# A nanobody against a Bacteroidota nuclear transport factor 2 family protein

The nanobody covered a mixed surface on this nuclear transport factor 2 family protein: a helix bearing hydrophobic and acidic side chains, the neighbouring strands, and several charged loops. All structures and outcomes here were computed, with each change judged by a predicted interface rather than by experiment.

Target: MTTLKENVHTLNNLIISHDTLKAMELFYAHDVQMQENEDSPRQGKEACIEHEKMILDLFDLDYILIDQAINEAGNVVFSEWEMNFTNKETGKSSKRIQVSVQHWHEGLIESEKFYYNRSPKKM

Starting nanobody: QVQLVESGGGLVQAGGSLKVSCAASGRSFSSAFMAWFRQAPGKEREFVSGISRSGRTFYADSVKGRFTISRDNTKNTVSLQMDSLKPEDTAVYYCAAVNPDDLFDLTASEFDYWGQGTQVTVSS

Predicted starting complex, target first:
């Protein structure tokens, strides 16, 4: 009964409200594949949630939805997010703009790929 | 800026223990986020454990409770104590480093400096 558009609305609200673990529990398929750029994909809902827990331990994250396109016929969602990271140890904040491409099946995300530019790095 | 050299790899029986170490040279070791990754034959490099400049520790789920990461900023070393080893822990173990200001994830692509690796082989 729940439409793709309704599910995406619920998902967006959870992310904006800093509840990404709940969003993943509700909407990731058991066999979901999550990929950052051209890195090797992370396979499985449990692995993705455990990774997110480590990230949340390292950072405070704040998400702002910039734009979103929903292809209901293809069950594909394109979302442009601004992510604001605050490193809990250093207190420093930084920003990343990324696009998420999600393929949905029967109310669940079966794959999600993130696209973004990495910041220049120094040691 | 940073050179990393691993040591301590070897062959060990399942259930045994091994300690790998990473010596760092160059500046900024004490301010770096340090990590261990591993790569099994035919597989991609995967995160094993990390330690922040203040000593906060992070572990992949597959190694929690068995592996302990530590750092010694006076000796510029990071170590990984590996207990209760299993054949699936067999891999080349790599030491990696990144400036924490540039860290946004715990994936290999986020780390700028890498050692050459040390082989750990766990026999059944």
């Amino acid at each position: 009964m729940t439409t793709l558009k309704e599910n995406v609305h619920t998902l967006n609200n959870l992310i904006i409200s800093h509840d990404t673990l709940k969003a993943m529990e509700l909407f990731y398929a058991h066999d979901v594949q999550m990929q950052e750029n051209e890195d090797s994909p992370r396979q499985g809902k449990e692995a993705c949630i455990e990774h997110e827990k480590m990230i949340l331990d390292l950072f405070d994250l704040d998400y702002i939805l910039i734009d979103q396109a929903i292809n209901e016929a293809g069950n594909v969602v394109f979302s442009e997010w601004e992510m604001n990271f605050t490193n809990k140890e250093t207190g420093k904040s930084s920003k990343r703009i990324q696009v998420s491409v999600q393929h949905w099946h029967e109310g669940l995300i079966e794959s999600e790929k993130f696209y973004y530019n990495r910041s220049p790095k120094k040691m | 800026q940073v050179q990393l050299v691993e040591s301590g790899g070897g062959l060990v029986q399942a259930g045994g223990s091994l300690k790998v170490s990473c010596a760092a040279s160059g500046r900024s070791f004490s301010s770096a986020f340090m990590a261990w990754f591993r790569q099994a034959p035919g597989k991609e490099r995967e995160f094993v454990s990390g330690i922040s400049r203040s000593g906060r520790t992070f572990y992949a789920d597959s190694v929690k409770g068995r592996f302990t990461i530590s750092r010694d900023n006076t000796k510029n070393t990071v170590s990984l104590q590996m207990d209760s080893l299993k054949p699936e822990d067999t891999a080349v173990y790599y030491c990696a480093a990144v400036n924490p200001d540039d860290l946004f994830d715990l994936t290999a692509s986020e780390f700028d400096y890498w050692g050459q690796g040390t082989q750990v082989t766990v026999s059944s």

Numbering runs sequentially along each chain, not by an antibody scheme. Replacements were always in the nanobody, and the starting design was the first lead.

## 1. Positions 33, 98 and 102

The replacements were F to S at position 33, V to L at 98 and D to E at 102. F33 in CDR1 had rested on target L58; in CDR3, V98 had no stable partner and D102 grazed target K121 and K122. The modelled interaction became much weaker. No reliable pose emerged, leaving the cause unresolved.

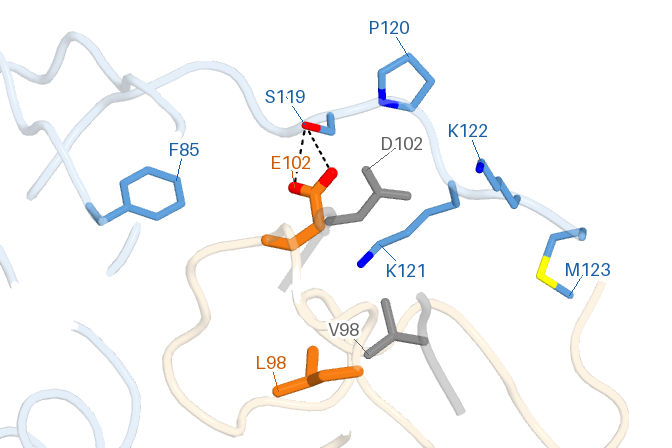
D to E at 102 and V to L at 98 near target F85, K121 and K122, with old side chains gray, new ones orange and target residues blue. In every panel, a dashed line is a polar contact in that particular model; the description keeps to bonds found in a majority of the models.

## 2. Positions 28, 58 and 101

This round combined S to H at position 28, F to S at 58 and D to P at 101. S28 had no steady partner, F58 in CDR2 lay against target D57 and L58, and D101 formed a salt bridge with target K92. Predicted binding fell sharply, with no dependable pose. Losing the ring or the charge may have contributed.

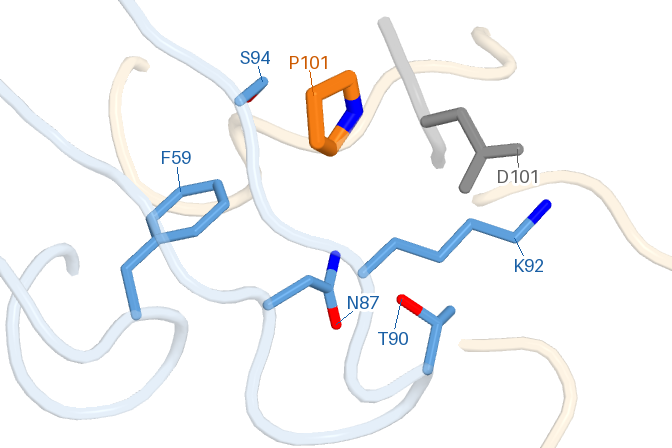
D to P at 101, overlaid on the earlier pose, near target N87, T90 and K92.

## 3. Position 103

L to I at position 103 altered a CDR3 residue that leaned on target L58. The variant came out behind in the prediction. I103 only brushed target F59 and N87, and the D101 salt bridge disappeared. Branching nearer the backbone may have suited this loop poorly.

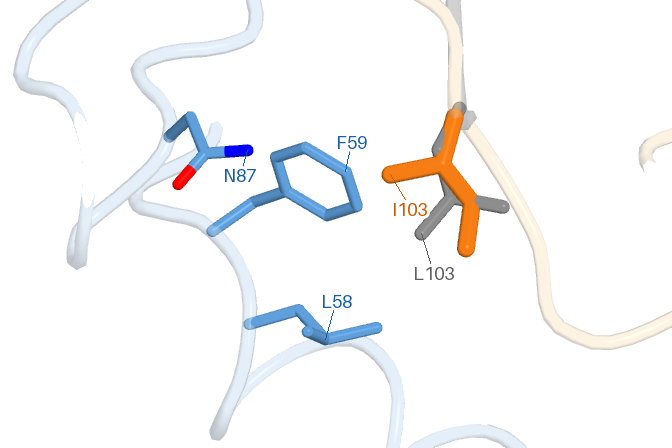
L to I at 103, with target L58, F59 and N87.

## 4. Positions 58, 101 and 104

F to N at position 58 came with D to G at 101 and F to T at 104. The old residues touched target D57 and L58, K92, and F85, S94 and R96, respectively. The combination was predicted to diminish binding greatly. Its pose was uncertain, plausibly because so much contact surface went at once.

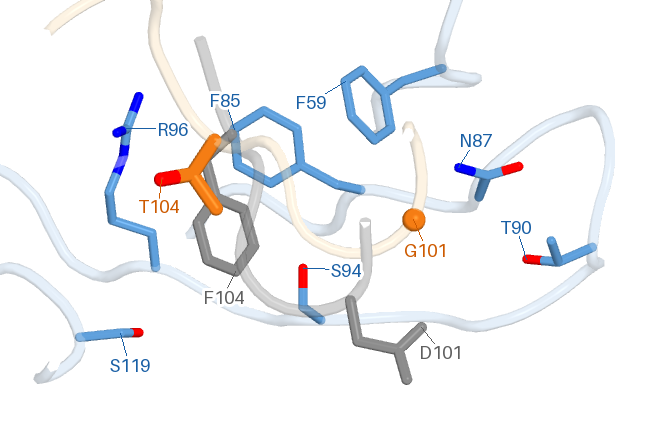
F to T at 104 and D to G at 101, near target F85, N87, S94 and R96.

## 5. Position 58

F to Y at position 58 added a hydroxyl to the ring lying on target D57 and L58. The modelled interaction got stronger, making this the current lead. Y58 kept both contacts, reached target M54 and hydrogen-bonded to D57. Tyrosine probably suited a spot where hydrophobic surface bordered an acid.

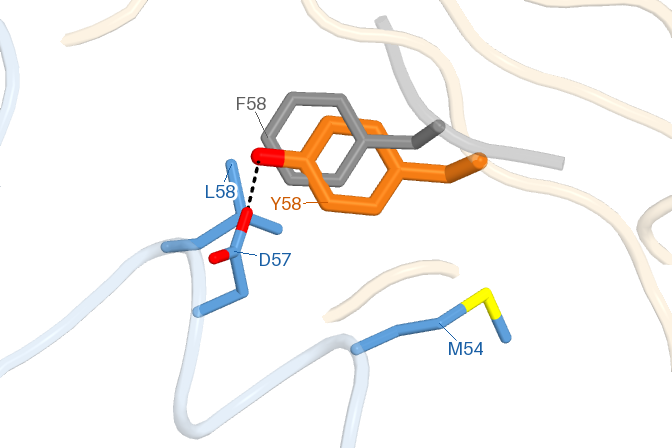
F to Y at 58, with target M54, D57 and L58.

## 6. Positions 52 and 105

S to Y at position 52 accompanied D to F at 105. S52 had hydrogen-bonded to target E89, and D105 to target H51 while sitting near the like-charged E36. The pair finished far behind in the prediction, without a credible pose. Either ring might have crowded a polar site.

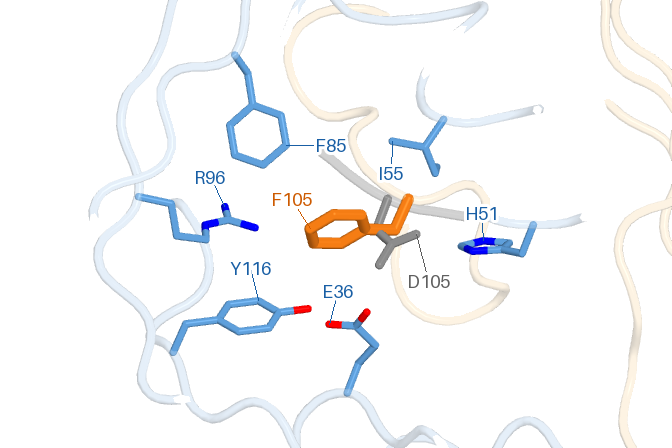
D to F at 105, near target E36, H51 and I55.

## 7. Position 59

Y to R at position 59 changed a CDR2 residue that skimmed target M54. Predicted binding was essentially unchanged, and the current lead stayed. R59 also only skimmed M54, suggesting a peripheral position.

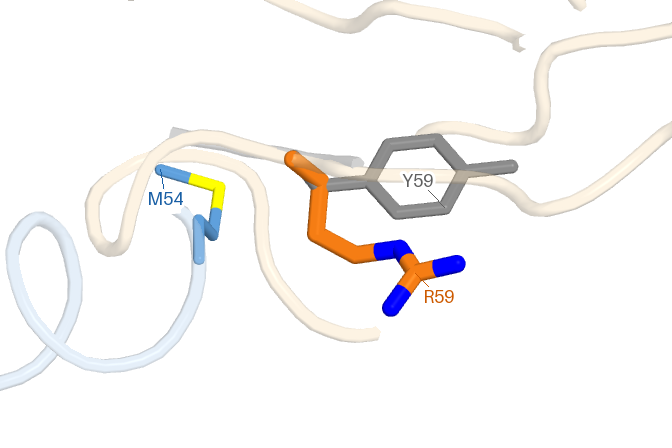
Y to R at 59, with target M54.

## 8. Position 106

L to A at position 106 shortened a CDR3 side chain seated on target M54 and L58. The modelled interaction weakened. A106 reached only M54, and nanobody D105 lost its bond to target H51. Leucine's bulk likely helped seat the loop on the helix.

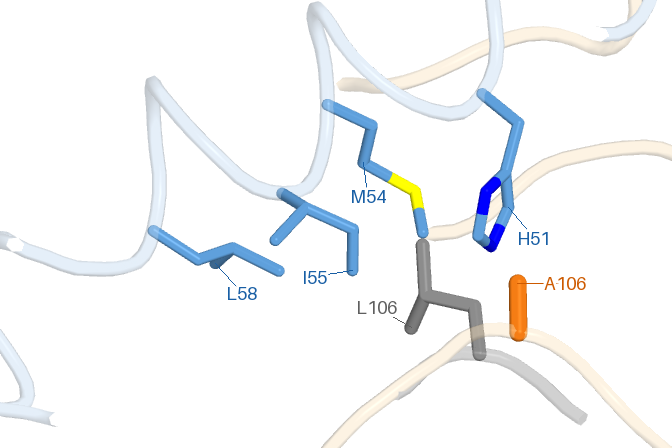
L to A at 106, with target H51, M54, I55 and L58.

## 9. Positions 106, 107 and 109

The replacements were L to T at position 106, T to N at 107 and S to F at 109. L106 had covered target M54 and L58, T107 hydrogen-bonded to target D39, and S109 to D39 and R118. Together they were predicted to diminish binding. The pose shifted: T106 grazed target H51, N107 met E36 and F109 lay on H51. Losing both helix packing and polar anchors could explain the decline.

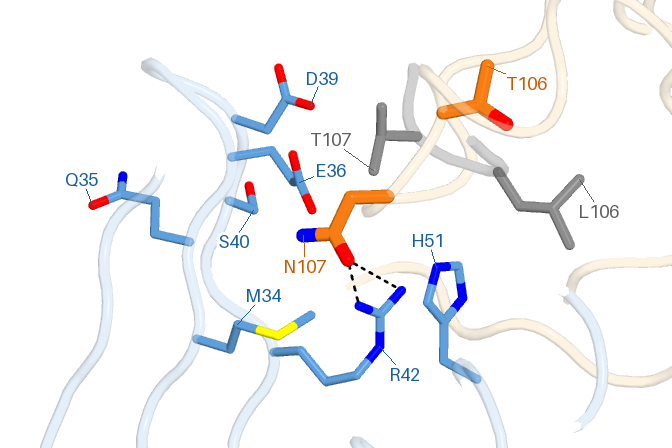
T to N at 107 and L to T at 106, near target E36, D39 and H51.

## 10. Position 33

F to V at position 33 removed a ring that, in the current lead, only brushed target L58. Predicted binding dropped steeply. V33 had no stable partner, but so small a contact loss hardly explained the result. The ring may have supported the surrounding loops.

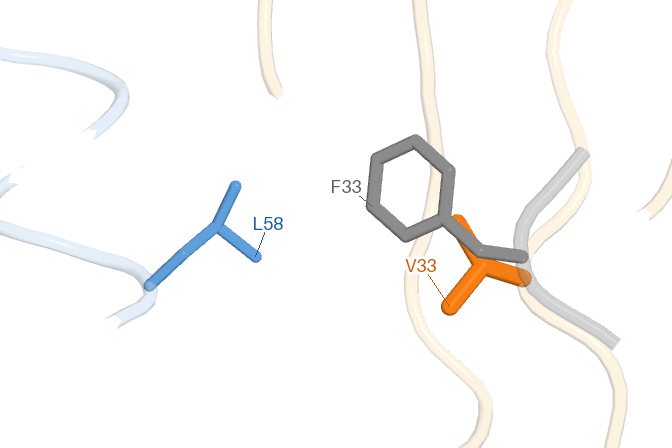
F to V at 33, with target L58.

## 11. Positions 54 and 105

S to L at position 54 was paired with D to E at 105. S54 had hydrogen-bonded to target E89; D105 bonded to target H51, near E36. The pair came out ahead in the prediction and became the current lead. L54 traded hydrogen bonding for packing against E89. E105 kept the H51 bond and packed on target E36, H51 and I55 despite the nearby like charge. Its extra reach may have helped, though neither replacement was tested alone.

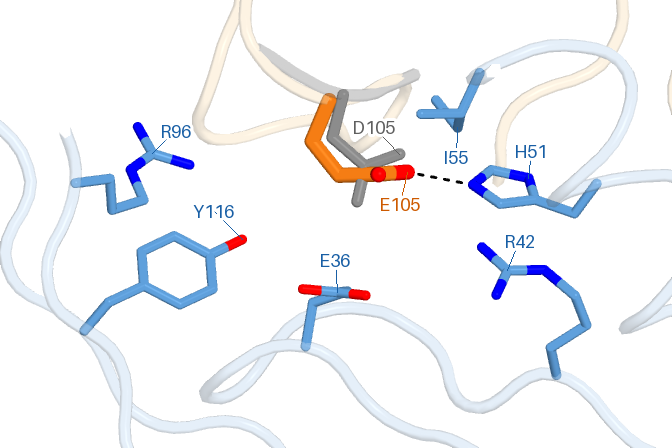
D to E at 105, with target E36, H51 and I55.

## 12. Positions 34, 104 and 107

This round made M to I at position 34, F to R at 104 and T to I at 107. Nanobody M34 had no steady partner, F104 lay on target F85, S94 and R96, and T107 touched target E36 and hydrogen-bonded to D39. The set was predicted to boost binding and was carried forward. I34 stayed off the interface, R104 retained only F85, and I107 packed on E36 and D39. The backbone of nanobody A108 now bonded to D39, perhaps compensating for threonine's hydroxyl, but the contacts did not clearly explain the gain.

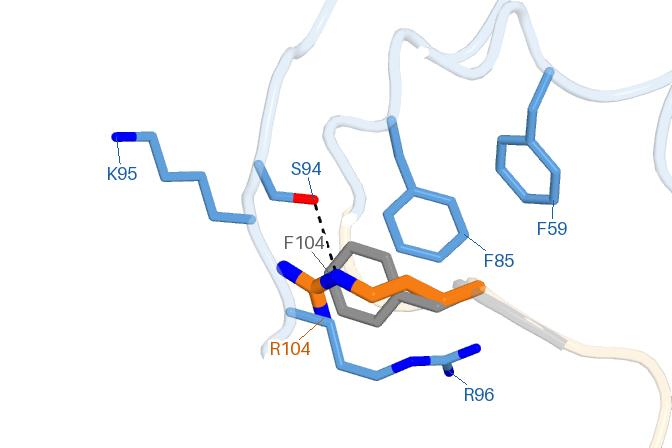
F to R at 104, near target F85, S94 and R96.

## 13. Positions 52, 102 and 103

S to W at position 52 joined D to I at 102 and L to M at 103. S52 had bonded to target E89, D102 rested on K121, and L103 grazed F59. The modelled interaction got far weaker. W52 pressed on target L58 and E89 without the hydrogen bond, while I102 and M103 made only glancing contacts. Bulk at 52 or the lost acid beside K121 may have been costly.

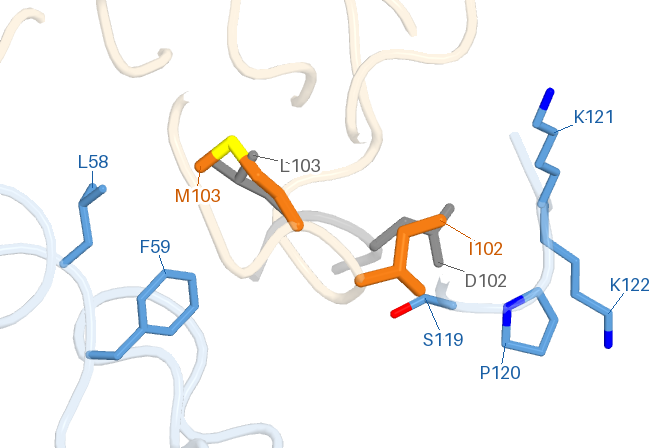
D to I at 102 and L to M at 103, near target L58, F59, K121 and K122.

## 14. Positions 104, 111 and 112

R to Y at position 104 came with F to L at 111 and D to S at 112. R104 had leaned on target F85, F111 brushed R118, and D112 formed salt bridges with R118 and K121. The variant fell well behind in the prediction. Y104 touched target F85, R96 and Y116 and bonded to Q98, but the pose moved, E105 lost its H51 bond, and L111 and S112 merely grazed K121. The lost salt bridges were one plausible cause.

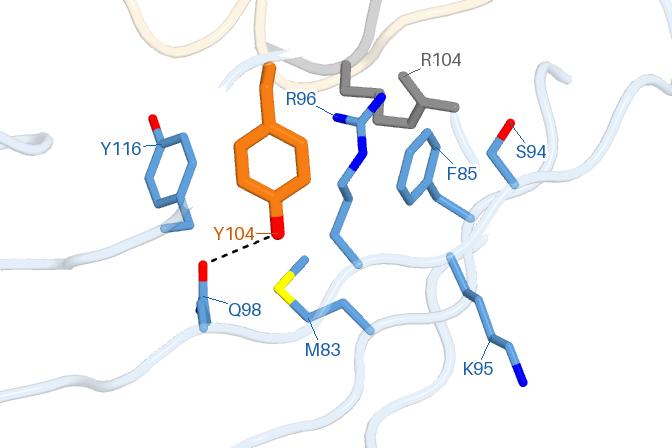
R to Y at 104, with target F85, R96, Q98 and Y116.

## 15. Position 58

Y to F at position 58 altered the residue that packed on target M54, D57 and L58 and hydrogen-bonded to D57. This was predicted to diminish binding. F58 kept the packing but lost the bond, pointing to the hydroxyl as tyrosine's advantage.

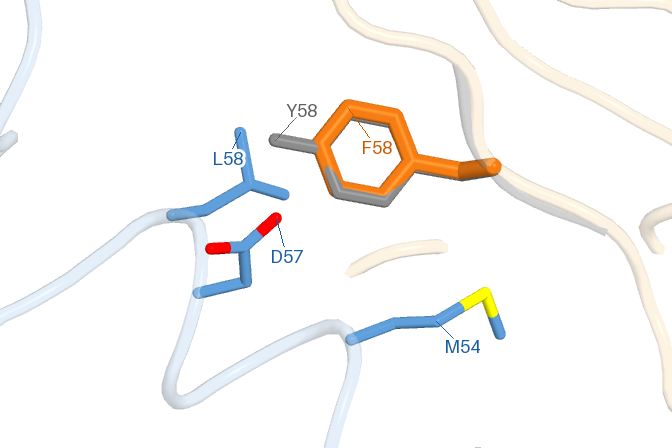
Y to F at 58, with target M54, D57 and L58.

## What the target favored

The best design came from round 12. It carried I34, L54, Y58, R104, E105 and I107, and its confidently modelled interface came out far ahead of the start.

Final nanobody: QVQLVESGGGLVQAGGSLKVSCAASGRSFSSAFIAWFRQAPGKEREFVSGISRLGRTYYADSVKGRFTISRDNTKNTVSLQMDSLKPEDTAVYYCAAVNPDDLRELIASEFDYWGQGTQVTVSS

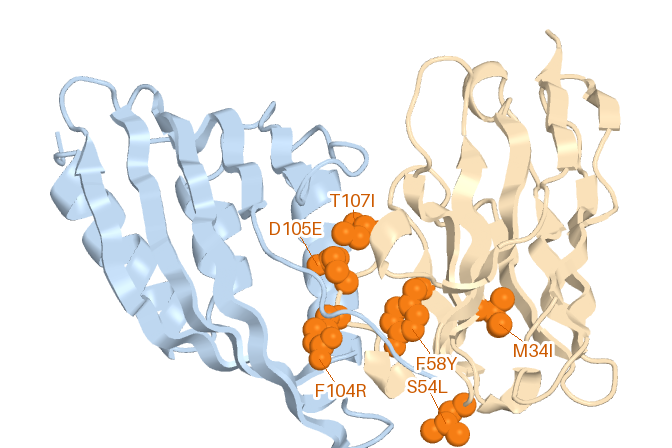
The final complex, with the target pale blue, the nanobody pale orange and side chains differing from the start as orange spheres.

The predictions favored hydrophobic cover for the target helix around M54 and L58, supplied by nanobody F47, L106 and Y58, whose hydroxyl also bonded to target D57. Around that patch they favored polar partners: S52 for target E89, E105 for H51, S109 for D39, and D112 for R118 and K121. Those polar positions, like L54, R104 and I107, were tested only in combinations.

The clearest changes to avoid were valine at nanobody position 33, isoleucine at 103, alanine at 106 and loss of the hydroxyl at 58. Large aromatics at 52 and removal of the acids at 101, 102 or 112 appeared only in combinations predicted to bind much more weakly, so they remained suspect without being individually implicated.